# Reading a Predicted Interface: A Minibinder on an L7Ae-Family Protein

The surface covered here has two main parts. One is a loop of the target running from G75 to S81, where nonpolar L76 and F78 sit among polar neighbors and positively charged R79. The other is the stretch around the target's T20, R23 and Q24, with N42 and L45 close by. The target is a ribosomal L7Ae/L30e/S12e/Gadd45 family protein from Nitrososphaerota, and the binder is an 87-residue helical minibinder.

Target sequence: MSKLLAKTLKDAVREKRLVTGARQVMNTAGDSSLVVLSDPNNVALSHKTSESAEKAKVPVMRYGGTSVALGKLCGLQFRVSALAIMGVDDSMVQSIIKENE

Starting binder sequence: QNFVKLIKQIYELAVDEIATKNILAKAKKTKDPKEAIKYLKEVAKNGSKKDRKKVIDKVLDEDVLEDVKDNKEIYKAFKNIKKIYNQ

Here is the predicted structure of the unmutated complex.
């Protein structure tokens, strides 16, 4: 159960600190605290997104569920294969990653 | 699929300016996705450069397009909004 991730995502949506979509994530990676990837429809685009975040030295985490499930976790009506969360401190980022392992 | 709610969420995620809040108030009364798309077009046409780009990035987002592809009218309307951005 990913309680830390779910709370963090819901807060980020409410506070407008969430970016969804591979293109937007790539463009904002340098300003992000954490990038989360789920099961992509486009594997090449998912790889580009991961590479962009790694170049910016932003942590990248794989969500174990589907893109539909990740979208629901955000409270959204569409699937999410890639998202970036801003404004999360480093200790919380590491806690989220550990909970997801 | 609740396309009206999806389109409203795109609007809420993309738009930061107070001046467009009146558009959102009108959108809350519609149950027609085509009418809801008018609000996205309004932002793409008359919004700030930042808000316009956010709308276009969201309507062309691969995940969003996958969720709307089975409604051909919505899918085409989303793809046609990109023409507005290039102005």
């Amino acid at each position: 159960m990913s309680k830390l991730l779910a709370k963090t995502l819901k807060d980020a949506v409410r506070e407008k600190r969430l970016v969804t979509g591979a293109r937007q994530v790539m463009n904002t990676a340098g300003d992000s605290s954490l990038v989360v990837l789920s099961d992509p429809n486009n594997v090449a685009l998912s790889h580009k997104t991961s590479e962009s975040a790694e170049k910016a030295k932003v942590p990248v985490m794989r969500y174990g569920g589907t893109s539909v499930a990740l979208g629901k976790l955000c409270g959204l009506q569409f699937r999410v294969s890639a998202l970036a969360i801003m404004g999360v401190d480093d200790s919380m980022v590491q806690s989220i990653i550990k909970e997801n392992e | 699929q609740n396309f009206v709610k999806l389109i409203k969420q795109i609007y809420e995620l993309a738009v930061d300016e107070i001046a467009t809040k009146n558009i959102l108030a009108k959108a809350k009364k519609t149950k027609d996705p085509k009418e809801a798309i008018k609000y996205l077009k309004e932002v793409a046409k008359n919004g700030s450069k930042k808000d316009r780009k956010k709308v276009i990035d969201k309507v062309l987002d691969e995940d969003v397009l996958e969720d709307v592809k089975d409604n051909k009218e919505i899918y085409k309307a989303f793809k046609n909004i990109k023409k507005i951005y290039n102005q």

In the starting model, the binder's helix 1 lies along the G75–F78 loop through K5, L6, Q9 and L13. Its helix 4 meets T20, R23 and Q24 of the target, and its helix 5 brings acidic residues to R79 and S81. All the structures, and all the effects described below, come from computation on modelled interfaces; none has been measured in an experiment. Each candidate is compared with the parent sequence, meaning the best design so far.

1. Can I order L60V without worrying about losing binding? No, binding is predicted to drop sharply, so the parent sequence stays as it is. L60 is in helix 4 of the binder, where its backbone hydrogen-bonds to the target's R23. With V60, the model no longer settles on a reliable placement, so there are no new contacts to read. Valine has the same backbone groups, so the listed contact does not explain the loss; valine's smaller side chain may matter.

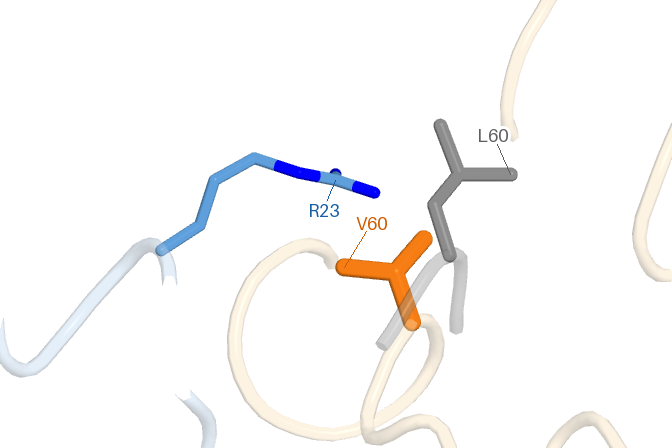
Close-up of the binder edit L60V laid onto the earlier pose, near the target's R23, with the old side chain gray, the new one orange and the target's residues blue. Throughout, dashed lines are the polar contacts of just the one model drawn; some don't hold up in repeat predictions, and the text doesn't count them.

2. Does the D67S variant show enhanced affinity over the parent sequence? No, it is predicted to be much diminished, and the edit is dropped. In the parent, D67 in helix 5 of the binder forms a salt bridge with the target's R79, hydrogen-bonds to that residue's backbone and touches F78. S67 leaves no dependable pose. Serine is uncharged, so it cannot form the salt bridge, which probably contributes to the loss.

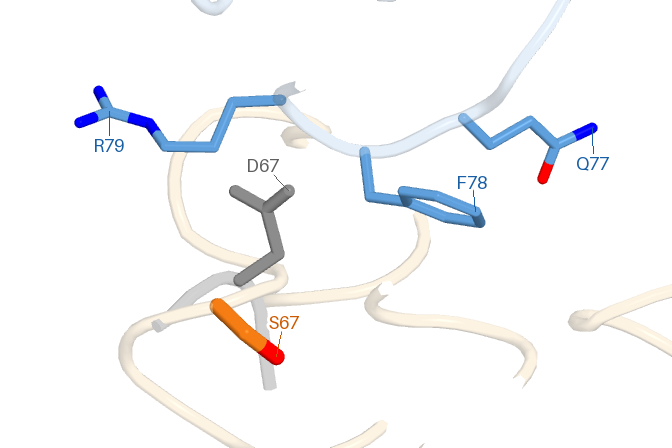
Close-up of the binder edit D67S, with the target's Q77, F78 and R79 drawn.

3. Does the combination of D16E, E66L and D67E leave binding unchanged? No, binding is predicted to go down, and by a large margin; the parent sequence stands. Before the edits, the binder's D16 makes only faint contact with the target's K16, E66 rests against R79, and D67 holds R79 by salt bridge and hydrogen bond. Afterward no placement can be trusted. E66L removes a negative charge beside R79, a plausible part of the cost, but the three edits cannot be separated.

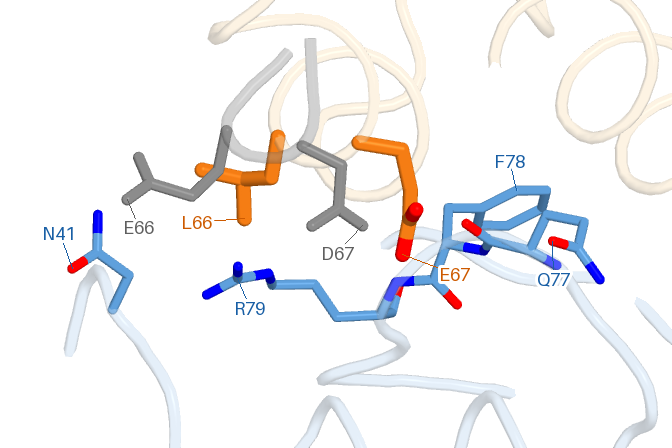
Close-up of the binder edits D67E and E66L laid onto the earlier pose, with the target's N41, Q77, F78 and R79 drawn.

4. Can I order I10L, D57N and E62D together without worrying about losing binding? No, binding is expected to fall steeply, and none of the three is kept. The binder's I10 has no lasting contact with the target, D57 sits against Q24, and E62 lies against N42 and L45. The edited complex has no reliable pose. The side chain of D62 is shorter than that of E62 and may reach its neighbors less well, though the drop cannot be assigned to any one edit.

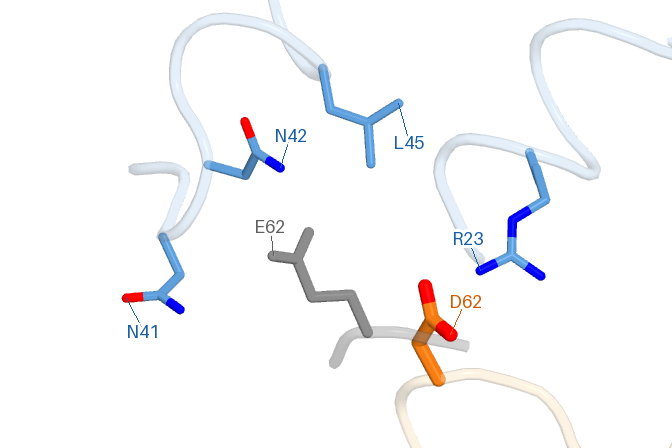
Close-up of the binder edit E62D laid onto the earlier pose, with the target's R23, N41, N42 and L45 drawn.

5. Does the K58Q variant show enhanced affinity over the parent sequence? Yes, it is predicted to be enhanced, and Q58 is carried forward. In the parent, K58 in helix 4 of the binder hydrogen-bonds to both the side chain and the backbone of the target's T20 and lies against Q24. Q58 instead hydrogen-bonds to T20 and Q24. An uncharged amide probably suits these two polar, uncharged residues better than a charged lysine does.

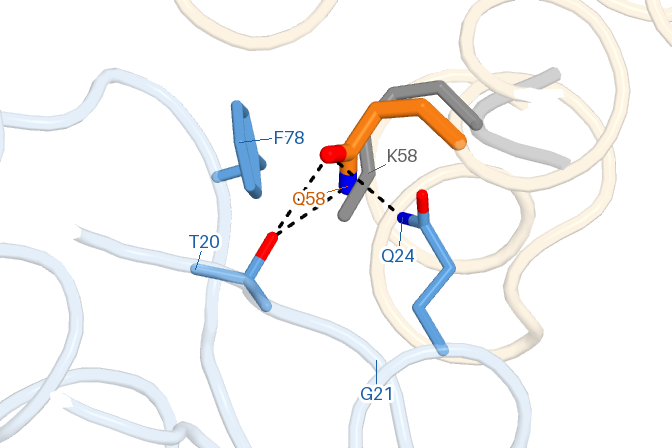
Close-up of the binder edit K58Q, with the target's T20, G21, Q24 and F78 drawn.

6. Does E62Q leave binding unchanged? No, binding is predicted to go down a long way, and E62 is retained. In the current parent, E62 in helix 5 of the binder hydrogen-bonds to the target's N42. Q62 is nearly the same size and still polar, yet the model loses its confident placement. The edit does remove a negative charge, but the single contact with N42 does not account for so large an effect.

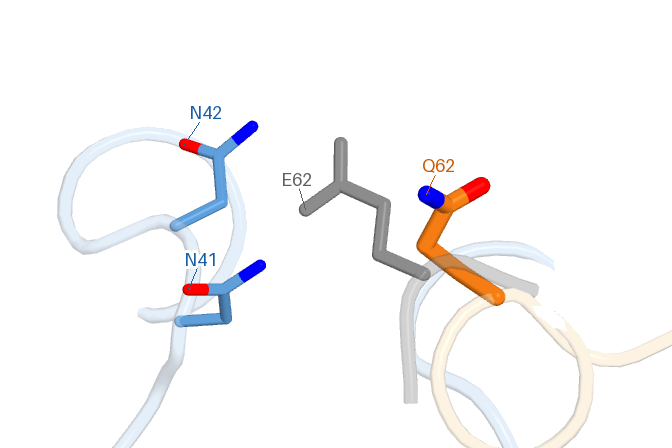
Close-up of the binder edit E62Q laid onto the earlier pose, with the target's N41 and N42 drawn.

7. Can I order N2A without worrying about losing binding? No, binding likely drops according to the prediction, though less drastically than with E62Q, and N2 stays. N2 is in the loop at the start of the binder and only grazes the target's Q77. A2 grazes it just as lightly. Alanine gives up a polar side chain, but with the contact the same before and after, the model offers no clear reason for the loss.

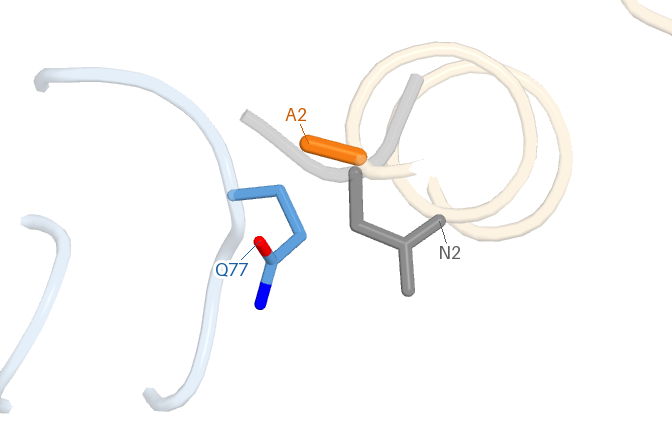
Close-up of the binder edit N2A, with the target's Q77 drawn.

8. Does the variant with L6T, V15K and D32E show enhanced affinity over the parent sequence? No, it is predicted to be greatly diminished, and all three edits are set aside. In the parent, the binder's L6 nestles against the target's Q77 and F78, V15 makes a backbone hydrogen bond to K16, and D32 has no steady contact. Here the binder shifts, and none of the three edited positions holds the target. K5 and Q9 also lose contacts with the G75–Q77 stretch. New ones appear instead: E17 with the target's Q24, I18 with L18, and K21 with T20. Smaller, more polar T6 is probably a poorer partner for F78, but the edits came together.

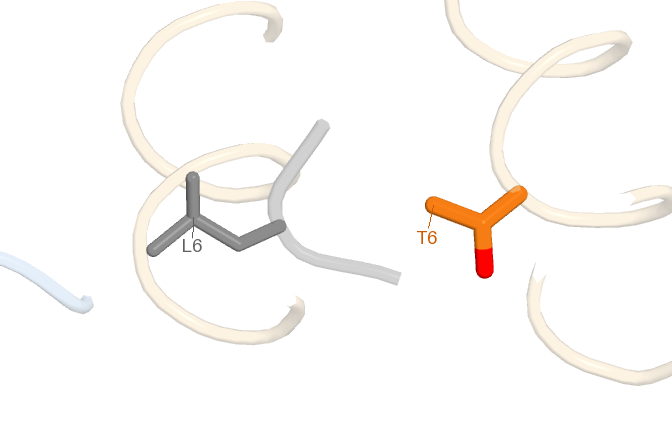
Close-up of the binder edit L6T, with the old binder laid onto the new pose and no target residue close enough to be drawn.

9. Does the combination of Q58K, E62D and D67S leave binding unchanged? No, binding is predicted to go down heavily, so the parent sequence holds. Q58K undoes the edit already carried forward, giving up the parent's hydrogen bonds to the target's T20 and Q24. E62 starts out bonded to N42, and D67 is paired with R79. No dependable pose remains to show what replaces them. Losing the charge of D67 opposite R79 is a likely contributor, though its share is unknown.

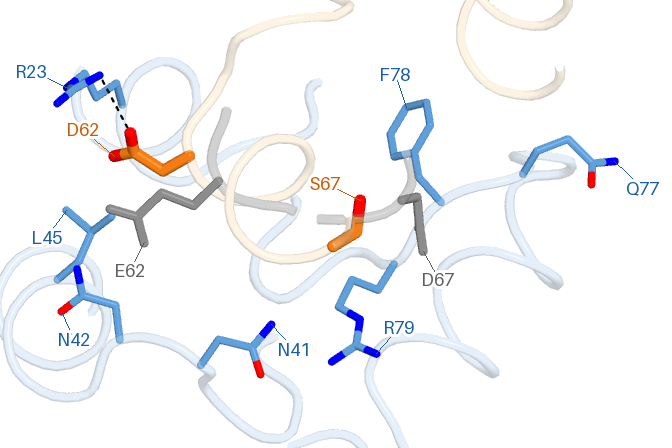
Close-up of the binder edits D67S and E62D, with the target's R23, N41, N42, L45, Q77, F78 and R79 drawn.

10. Can I order L6K, E12H and D63Q together without worrying about losing binding? No, a severe drop is predicted, and nothing is carried forward. The binder's L6 covers part of the target's Q77 and F78, E12 just brushes K16, and D63 hydrogen-bonds to the side chain and backbone of S81 while lying against R79 and V80. The model of the variant gives no trustworthy arrangement. K6 would bring a charge to the nonpolar ring of F78, probably a poor match, but this group cannot be untangled either.

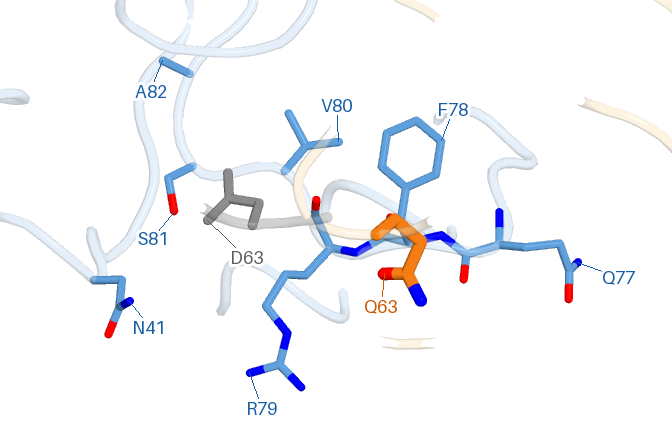
Close-up of the binder edit D63Q laid onto the earlier pose, with the target's N41, Q77, F78, R79, V80, S81 and A82 drawn.

11. Does the Y11L variant show enhanced affinity over the parent sequence? Yes, it is predicted to be strongly enhanced, and L11 joins Q58 in the parent sequence. Y11 is in helix 1 of the binder but has no steady contact with the target, and neither does L11. The interface contacts therefore do not explain the gain. Leucine lacks tyrosine's polar hydroxyl, so the benefit may arise within the binder itself, but that is only a guess.

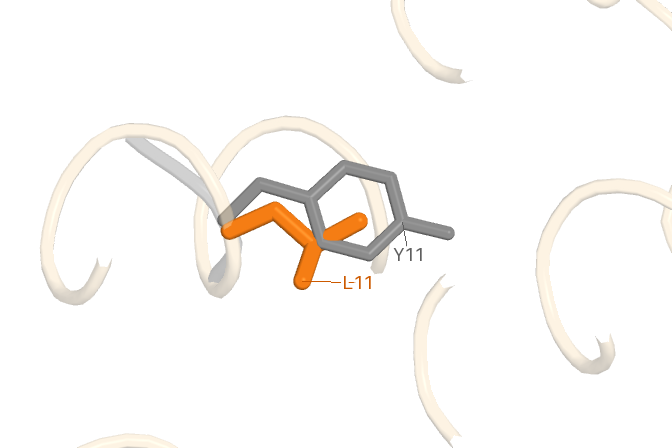
Close-up of the binder edit Y11L, with no target residue close enough to be drawn.

12. Does E62W leave binding unchanged? Yes, it is predicted to be essentially unchanged, and the parent sequence keeps E62. E62 both hydrogen-bonds to the target's N42 and lies against it. W62 loses the hydrogen bond but still rests on N42. The broad aromatic side chain may make up for the lost bond through surface contact. Why tryptophan is tolerated here when glutamine was not remains open.

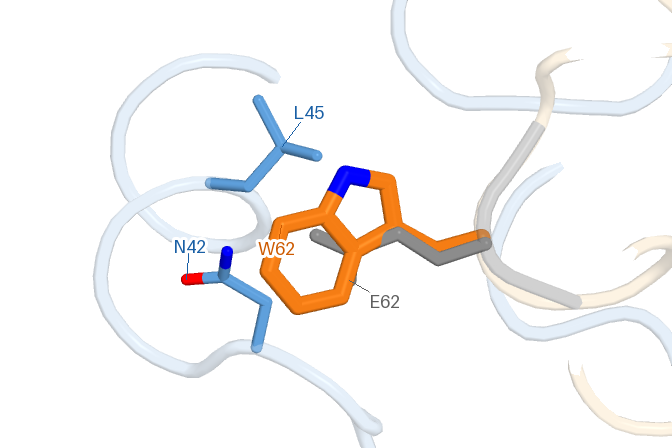
Close-up of the binder edit E62W, with the target's N42 and L45 drawn.

13. Can I order L6I without worrying about losing binding? Yes, binding should hold steady by this prediction, although L6 remains in the parent sequence. L6 touches both Q77 and F78 of the target, whereas I6 keeps only the contact with Q77. Isoleucine is as nonpolar as leucine and about the same size, which probably explains why the swap costs so little.

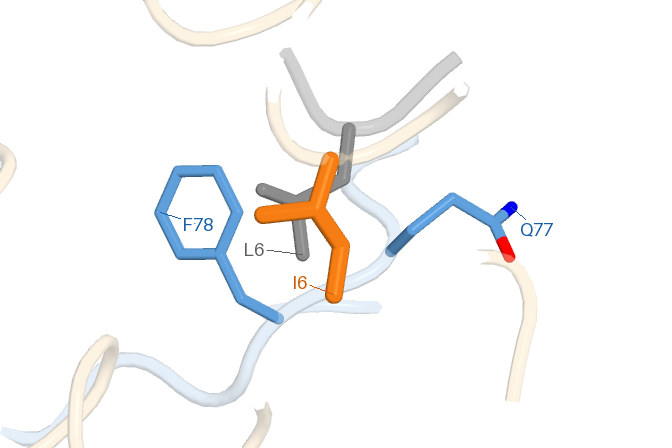
Close-up of the binder edit L6I, with the target's Q77 and F78 drawn.

14. Does the D67H variant show enhanced affinity over the parent sequence? No, it is predicted to be diminished, and D67 stays. H67 gives up the salt bridge and hydrogen bond to the target's R79; it hydrogen-bonds to the backbone of Q77 instead and touches Q77 and F78. Elsewhere, the binder's D63 gains a salt bridge with R79 and L13 reaches L76, while E62 loses its bond to N42. Histidine lacks aspartate's negative charge, so it is probably a weaker partner for R79, even with D63 stepping in.

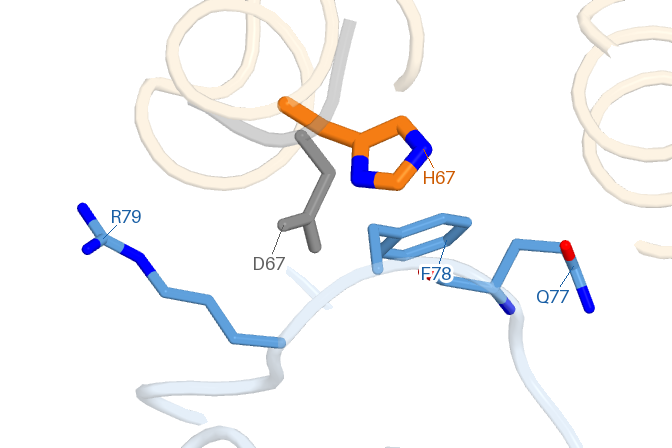
Close-up of the binder edit D67H, with the target's Q77, F78 and R79 drawn.

15. Does the combination of L6F, E62D and E66A leave binding unchanged? No, binding is predicted to go down substantially, and the parent sequence is kept. Yet many contacts survive: F6 still meets the target's Q77 and F78, D62 keeps the hydrogen bond to N42 but no longer lies against it, and A66 still touches R79. E66A does remove a negative charge next to R79, which may hurt. The surviving contacts do not explain the size of the drop, and no single edit can be blamed.

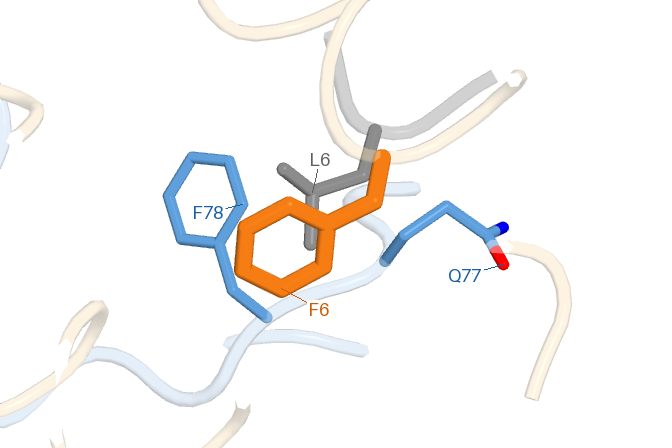
Close-up of the binder edit L6F, with the target's Q77 and F78 drawn.

16. Can I order D63V without worrying about losing binding? No, binding is predicted to drop, and D63 is retained. D63 hydrogen-bonds to the side chain and backbone of the target's S81 and lies against R79 and V80; V63 has no steady contact. The binder's D57, E62 and V64 also lose contacts with Q24, N42 and F78, respectively. In return, I10 touches F78, L13 touches L76 and K54 touches Q24. Valine's nonpolar side chain cannot hydrogen-bond to S81, and the new contacts apparently do not compensate.

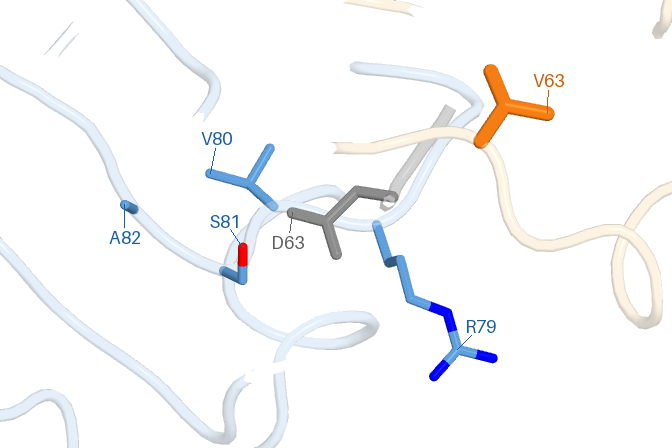
Close-up of the binder edit D63V, with the target's R79, V80, S81 and A82 drawn.

17. Does the variant with Q1P, E17D and A44V show enhanced affinity over the parent sequence? Yes, it is predicted to be enhanced, and all three edits are carried forward. Q1, at the very start of the binder, only skims the target's Q77, while P1 sits firmly against it. Neighboring N2 gains a backbone hydrogen bond to Q77. Positions 17 and 44 have no steady target contact before or after. The visible gain is therefore at the binder's first two residues, perhaps helped by proline's nonpolar ring, but the contributions of D17 and V44 cannot be ruled out.

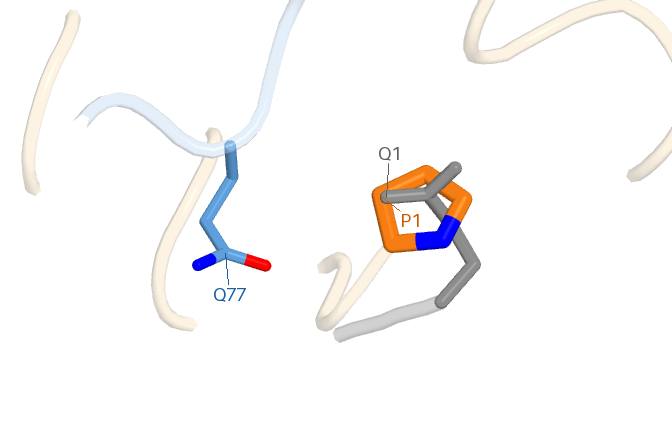
Close-up of the binder edit Q1P, with the target's Q77 drawn.

The overall best is this last candidate, which carries Q1P, Y11L, E17D, A44V and K58Q and is predicted to bind far better than the starting design.

Final binder sequence: PNFVKLIKQILELAVDDIATKNILAKAKKTKDPKEAIKYLKEVVKNGSKKDRKKVIDQVLDEDVLEDVKDNKEIYKAFKNIKKIYNQ

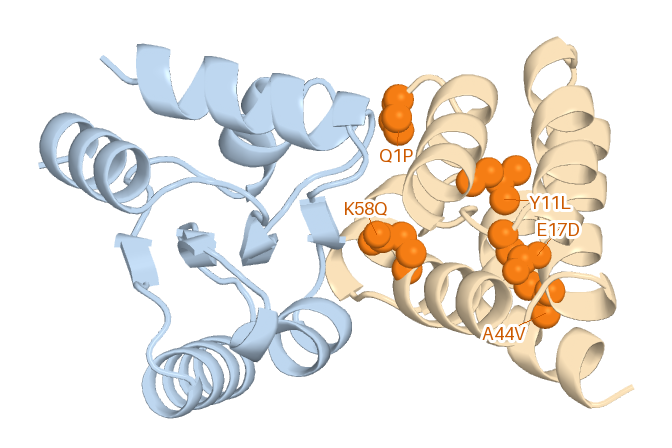
The whole final complex, with the target pale blue, the binder pale orange and the side chains that differ from the start shown as orange spheres.

What does this target want from a binder? The predictions favor acidic side chains facing R79 and S81. At binder position 67, aspartate is the choice: serine and histidine each lower predicted binding on their own, and glutamate appears only in a losing group. At position 63, aspartate again looks best, since valine alone costs binding. E66 is worth keeping beside R79, though its replacements were only tried alongside other edits.

Against Q77 and F78, position 6 calls for a nonpolar side chain, with leucine and isoleucine about equal. Threonine, lysine and phenylalanine appear only in losing combinations, so the case against each is suggestive. At position 58, facing T20 and Q24, glutamine is preferred to lysine.

Position 62, beside N42, accepts glutamate or tryptophan; glutamine is best avoided, and aspartate is doubtful. Keep L60 and N2, whose replacements are costly for reasons the contacts leave unclear. L11 is favored without touching the target, a reminder that contacts are not the whole story. Proline at position 1 is promising near Q77, but its benefit has not been separated from that of D17 and V44.